# Designing a minibinder against an actinomycete O-methyltransferase

The target was an O-methyltransferase from Actinomycetes.

Target sequence: MTEKATPRDVDALLDRTLVGDDPALAEALRASEAAGLPSIAVSAQQGKFLNLLATATGAKRILEVGTLGGYSTIWLARAVGAGGAVVTLEYEPKHAEVAKANLERAGVADRVQVHVAPP

Starting binder: QVVRLIMAVLRAAAKGRSPEEQEKMRFIERRVRRILEESDEDWLVFIGPAVFASPDFPFPLLVRVRRRRQ

Co-folded model of the target and the binder:
Amino acid sequence: MTEKATPRDVDALLDRTLVGDDPALAEALRASEAAGLPSIAVSAQQGKFLNLLATATGAKRILEVGTLGGYSTIWLARAVGAGGAVVTLEYEPKHAEVAKANLERAGVADRVQVHVAPP
Amino acid sequence: QVVRLIMAVLRAAAKGRSPEEQEKMRFIERRVRRILEESDEDWLVFIGPAVFASPDFPFPLLVRVRRRRQ
């Protein structure tokens, strides 16, 4: 039988081809799922696009609305460089705690501020 | 003005949410406004898919806010 590529098969190929094996990004997704966060993070391709665009434009300050588990936040933080900063806003404290842990593991917490809405 | 557009997008994303969620979104709106209006820096603003968990906004918004020239 000849197998057809599904949309999921295409996404998997693009992840392998464009992003490769990135332990910090993979752990951010795993930890987010384990904590019960919604599965609505950007795709790996979208994350790479954000990173490349921020890098190409020389962004030094990025404001993110909607932190969730911090997956896109890692991509953005990698783009701003040593003197840059990401400010990310989240209104769910549980999401913010997951994101902070993921940012620490990814080694970018020094340039990210997570602001959470009060209860 | 680009800040006004960003605020309109955030207000639209808050429509249909519970009153509690709308109050939390108003906190987010105030923080965004303060940062962008009080800063002399250029900002890249990314509004992620969690904000757009609604059929009216299926994809993230990315926009650059340049500081005003003196």

All structures and binding effects here are model predictions, and experiments might show otherwise.

## The second helix and the strands

The binder mutations Phe27Arg/Leu36Phe/Glu41Ile/Leu62Pro were predicted to make it bind far worse than the starting design. Phe27, in the binder's second helix, had rested against target Val116, Ala117 and Pro118, whereas arginine only grazed Pro118 and Pro119. Pro62 still reached target Leu50 and Leu53, but proline lacks an amide hydrogen and may have disturbed the binder's second strand.

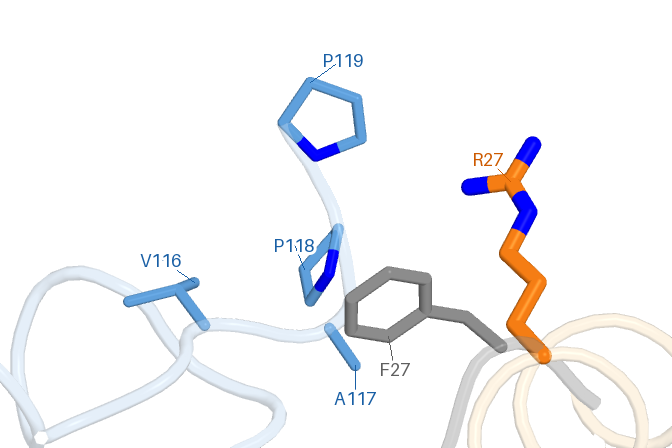
Phe27Arg near target Val116, Ala117, Pro118 and Pro119, with the old side chain gray, the new one orange and target residues blue. Throughout, dashed lines are the polar contacts of just the one model drawn; the text counts only contacts that most of the models share.

With Arg17Phe/Asp42Glu/Trp43Val/Leu44Ile, binding was expected to be poorer. In the binder's first strand, Trp43 had spanned target Arg61, Ile62, Leu63 and Val87, but valine reached only Arg61. Ile44 kept its backbone hydrogen bonds while losing target Ala54 and Ile62. Strand pairing thus appeared insufficient without well-fitting side chains.

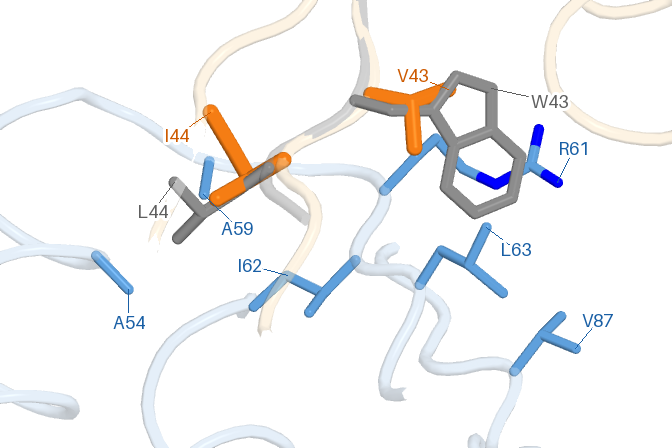
Leu44Ile and Trp43Val beside target Ala54, Ala59, Arg61, Ile62, Leu63 and Val87.

The Glu21Asp/Phe27Trp/Arg31Asn/Val45Ile design was predicted to rank alongside the starting design. The larger ring of Trp27 spread onto target Leu89, Glu90, Tyr91 and His115, while the short Asn31 lost arginine's hydrogen bond to His115. Gain and loss may have cancelled.

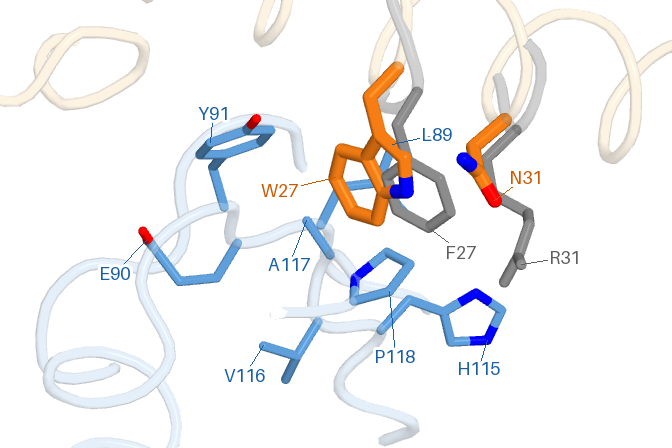
Phe27Trp and Arg31Asn near target Leu89, Tyr91, His115 and Val116.

Glu20Arg/Lys24Gly/Phe27Arg/Gly48Ser made little difference to predicted binding. Glycine gave up Lys24's salt bridge to target Glu92, but Arg20, one helical turn away, replaced it. This time Arg27 hydrogen-bonded to the backbone of target Pro118 and Pro119, perhaps compensating for the missing ring. None of the mutations so far was kept.

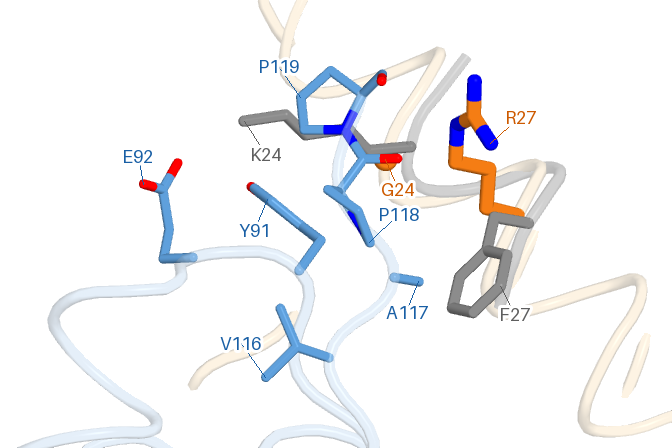
Phe27Arg and Lys24Gly near target Tyr91, Glu92, Pro118 and Pro119.

When Leu10Tyr/Glu21Phe/Arg31Thr/Phe46Trp was introduced, modelled binding was poorer. Phe46, in the first strand, had nestled among target Leu50, Glu64 and Leu76. Tryptophan lost Leu76, suggesting that its double ring fitted less well. Thr31 also lacked the hydrogen bond to target His115.

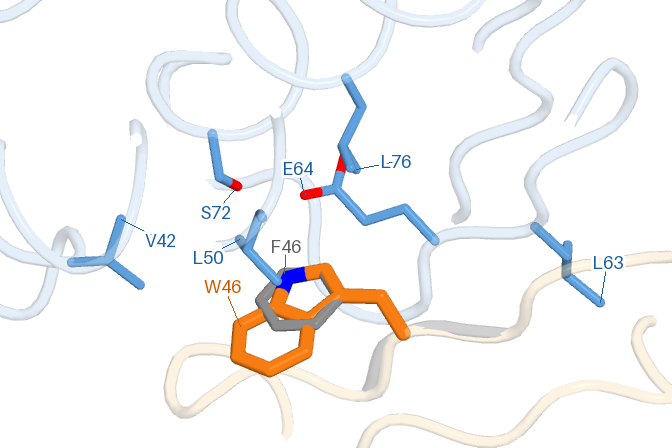
Phe46Trp among target Leu50, Glu64, Ser72 and Leu76.

With Leu10Phe/Phe27Leu/Phe59Lys/Leu62Tyr, the binder was predicted to rank below the starting design. Leu27 merely brushed the target, probably lacking the breadth of an aromatic ring. Tyr62 exchanged target Leu53 for Phe49, and a new contact between Phe10 and target Val65 did not rescue the design.

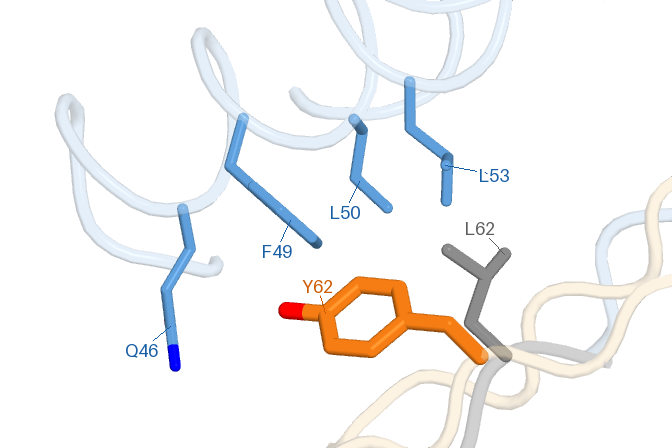
Leu62Tyr beside target Phe49, Leu50 and Leu53.

Arg31Lys/Leu36Ala/Ala50Leu/Phe59Ile was predicted to weaken binding greatly. In the second helix, alanine was too short to maintain Leu36's hydrophobic contact with target Leu63. Lys31 preserved the positive charge but not the hydrogen bond to target His115. Either loss could have contributed.

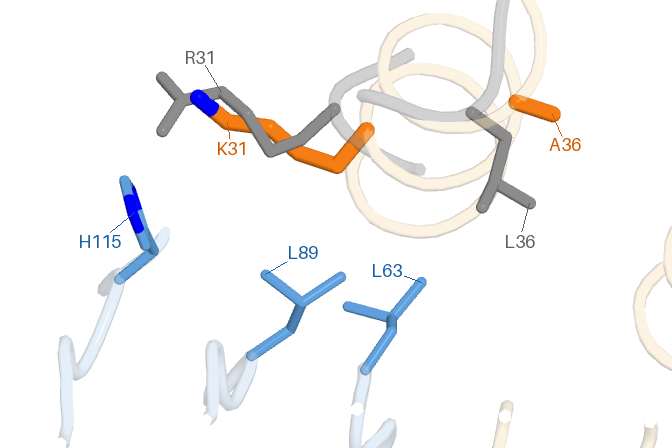
Arg31Lys and Leu36Ala near target Leu63, Leu89 and His115.

With Arg31Thr/Trp43Ala/Leu44Phe/Phe46Val, binding was expected to be poorer, so the starting design remained the best so far. Ala43 surrendered nearly all of tryptophan's contact, and Val46 no longer reached target Glu64. Phe44 kept leucine's partners and added target Leu53, so the smaller side chains were the likelier liabilities.

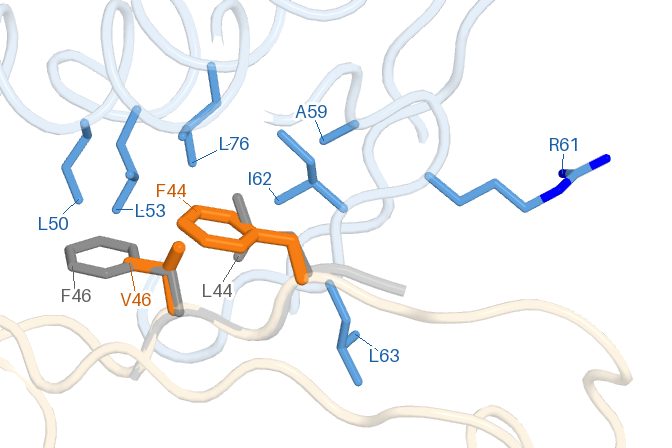
Leu44Phe and Phe46Val near target Leu50, Leu53, Ile62 and Leu76.

## Around target Tyr91 and Leu63

The Gly16Ala/Glu20Arg/Lys24Gly/Ser39Ala design was predicted to rank above the starting design, and it became the best design so far. Arg20 again took over the salt bridge to acidic target Glu92, a better electrostatic match than glutamate. Removing the lysine side chain may have let the second helix settle, since Glu21, Phe27 and Ile28 gained contacts with target Tyr91, His115 and Glu90, respectively. Neither alanine made a steady target contact, though Ala16 may have stabilized the first helix. No single mutation could be credited.

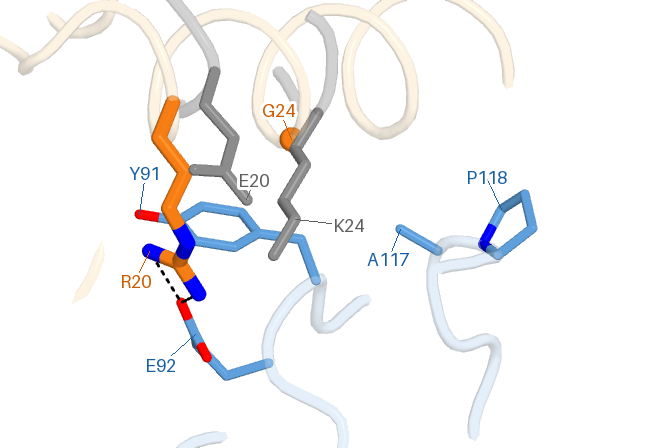
Lys24Gly and Glu20Arg near target Tyr91, Glu92 and Ala117.

Leu10Ala/Ile28Val/Leu44Met/Pro58Ala was predicted to make this new design bind far worse. The shorter Val28 kept target Leu89 but lost Glu90. Flexible Met44 shifted from target Ala54 and Ile62 toward Thr57, apparently leaving leucine's hydrophobic niche. In a binder loop, Ala58 lost the backbone hydrogen bond to target Gln46.

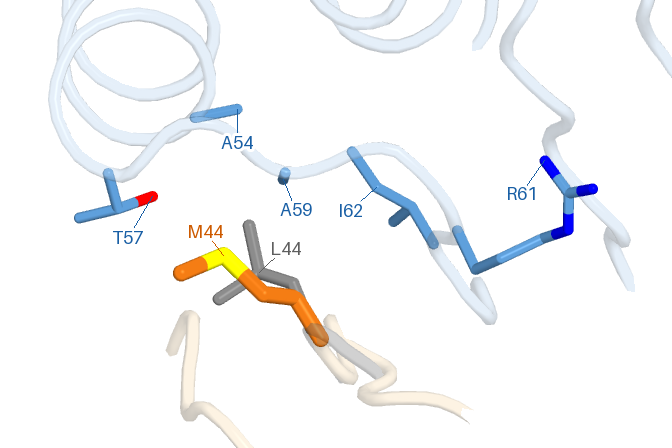
Leu44Met near target Ala54, Thr57, Ala59 and Ile62.

When Val32Ala/Glu41Leu/Asp42Ile/Leu62Ala was introduced, computed binding was poorer. Uncharged Leu41, in the loop before the first strand, could not keep glutamate's salt bridge to target Arg61. Ala62 largely withdrew from target Leu50 and Leu53, and Ala32 loosened the helix's contact with target Leu63. The costs of these losses could not be separated.

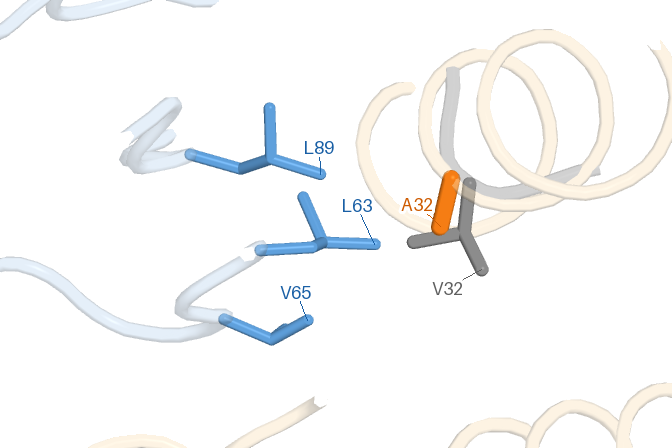
Val32Ala near target Leu63, Val65 and Leu89.

With Arg17His/Glu21Leu/Ile28Lys/Ala50Ile, the binder was predicted to rank below the best design so far. Lys28 left target Leu89 and Glu90 for Val65, a nonpolar neighbor presumably ill suited to its charge. Binder positions 17, 21 and 25 all lost touch with target Tyr91.

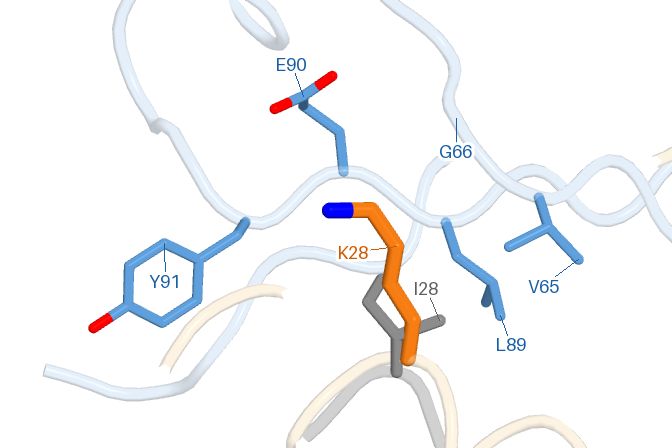
Ile28Lys near target Val65, Leu89, Glu90 and Tyr91.

Gly24Ala/Asp42Pro/Val45Lys/Ile47Ser was predicted to weaken binding greatly. The binder could not be placed reliably on the target, so contacts offered no explanation. Plausibly, putting charged and polar side chains at positions 45 and 47 spoiled the first strand's hydrophobic face, which had lain toward target Leu63 and Val65.

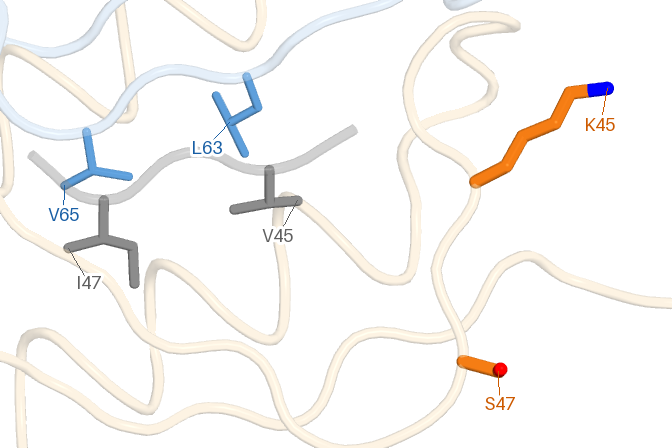
Ile47Ser and Val45Lys near target Leu63 and Val65, with the variant laid onto the earlier design's pose.

With Arg20Glu/Gly24Lys/Met25Ile/Phe27Arg, binding was expected to be poorer. Restoring the original residues at 20 and 24 removed the salt bridge to target Glu92, which Lys24 did not recover. Ile25 lost target Tyr91, and Arg27 abandoned target His115, Val116 and Ala117. The Gly16Ala/Glu20Arg/Lys24Gly/Ser39Ala design remained the best so far.

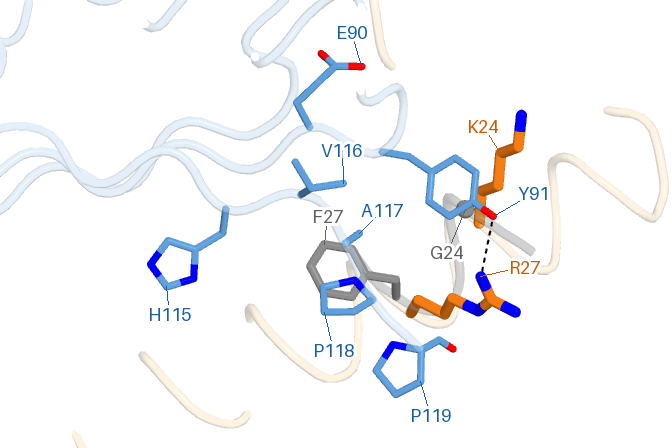
Phe27Arg and Gly24Lys near target Tyr91, His115, Val116, Pro118 and Pro119.

## The first strand, its loops and the neighboring helix

The Val32Ala/Phe46His/Gly48Gln/Ala50His design was predicted to rank above the best design so far, and all four mutations were carried forward. His46 kept phenylalanine's contacts and added a hydrogen bond to target Glu64. In the following loop, Gln48 hydrogen-bonded to target Ser72 and the Gly66 backbone, while His50 lay against target Ile40, Gly66 and Leu68. These side chains probably helped by supplying polar partners and filling space that glycine and alanine had left open. Ala32 again loosened contact with target Leu63, evidently a tolerable loss here.

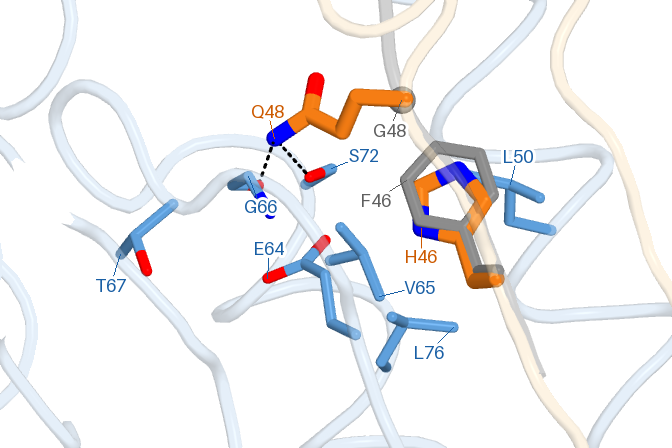
Phe46His and Gly48Gln near target Leu50, Glu64, Gly66, Ser72 and Leu76.

Arg17Tyr/Glu21Ala/Phe27His/Asp42Leu was predicted to make the binder bind far worse. His27, smaller and more polar than phenylalanine, lost target His115 and Val116. Tyr17, in the loop between the helices, lost the hydrogen bond to target Tyr91. New contacts from Leu42 to target Thr57 and Ala59 apparently could not compensate.

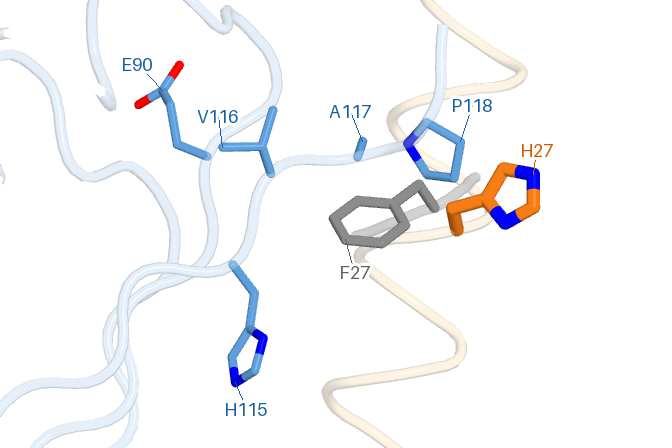
Phe27His near target His115, Val116, Ala117 and Pro118.

When Ala32Val/Ala39Ser/His50Ser/Val51Ile was introduced, modelled binding was comparable, and the mutations were not kept. Ser50 lost target Gly66 and Leu68, while Val32 regained target Leu63 and Ile51 stayed against target Val65. Since His46 and Gln48 remained, that pair may have mattered more than His50.

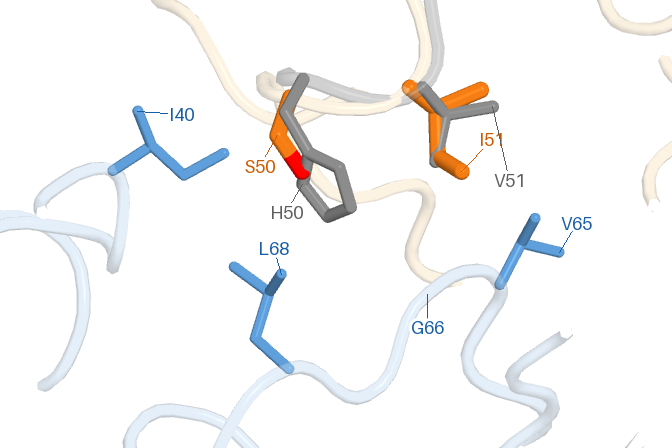
His50Ser and Val51Ile near target Ile40, Val65, Gly66 and Leu68.

With Arg31Lys/Ile35Met/Asp42Gln/Leu44Ile, the binder was predicted to rank far below the best design so far. Ile44 again lost target Ala54 and Ile62, suggesting that branching close to the backbone suited this niche poorly. Lys31 touched target His115 without hydrogen-bonding to it, and Met35's added contact with target Leu63 brought no rescue.

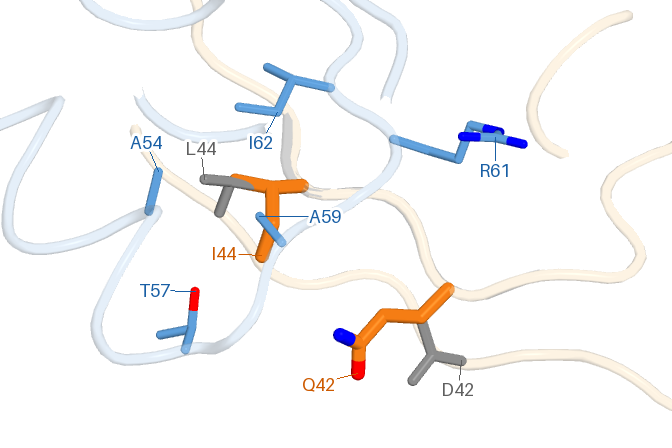
Leu44Ile and Asp42Gln near target Ala54, Ala59, Arg61 and Ile62.

Met25Leu/Phe27Arg/Arg31Ala/Trp43Val was predicted to weaken binding. Leu25 preserved contact with target Tyr91, but Arg27 retained only target Ala117, Ala31 lost the hydrogen bond to target His115, and Val43 fell short of target Val87. The combined loss of surface probably explained the decline.

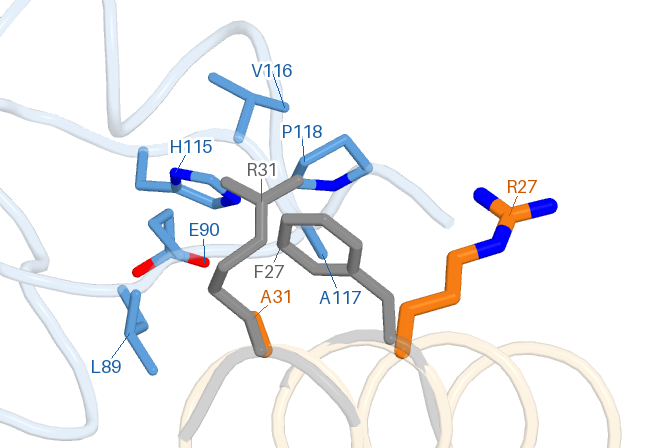
Phe27Arg and Arg31Ala near target Leu89, His115, Val116 and Ala117.

## What the target wants from a binder

The best design overall carried Gly16Ala/Glu20Arg/Lys24Gly/Val32Ala/Ser39Ala/Phe46His/Gly48Gln/Ala50His. It was predicted to bind better than the starting design, with a confidently modelled interface.

Final binder: QVVRLIMAVLRAAAKARSPREQEGMRFIERRARRILEEADEDWLVHIQPHVFASPDFPFPLLVRVRRRRQ

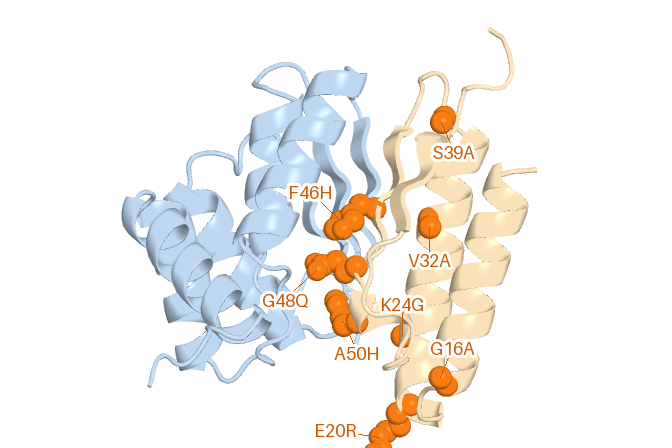
The whole final complex, with the target pale blue, the binder pale orange and side chains that differ from the start as orange spheres.

The predictions favored a binder strand paired through its backbone with target Arg61, Leu63 and Val65. Along it, they favored a broad tryptophan at 43, leucine at 44 reaching target Ala54 and Ile62, and hydrophobic residues at 45 and 47. Histidine at 46 and glutamine at 48 combined close packing with hydrogen bonds to target Glu64, Gly66 and Ser72. Nearby, the preferred residues were Glu41 opposite target Arg61 and Leu62 against target Leu50.

On the second helix, the predictions favored a large aromatic at 27, isoleucine at 28 against target Leu89, arginine at 31 bonding to target His115, and leucine at 36 against target Leu63. Binder Arg17, Glu21 and Met25 gathered around target Tyr91. Arg20 with Gly24 belonged to an improved design, although the salt bridge to target Glu92 was not evident in the final model. Binder positions 32, 39 and 50 appeared more permissive.

The predictions disfavored designs with small residues at 36, 43 or 62, isoleucine or methionine at 44, leucine or histidine at 27, charge at 28, or polar residues at 45 and 47. Because mutations always came in groups, each of these preferences remained an inference.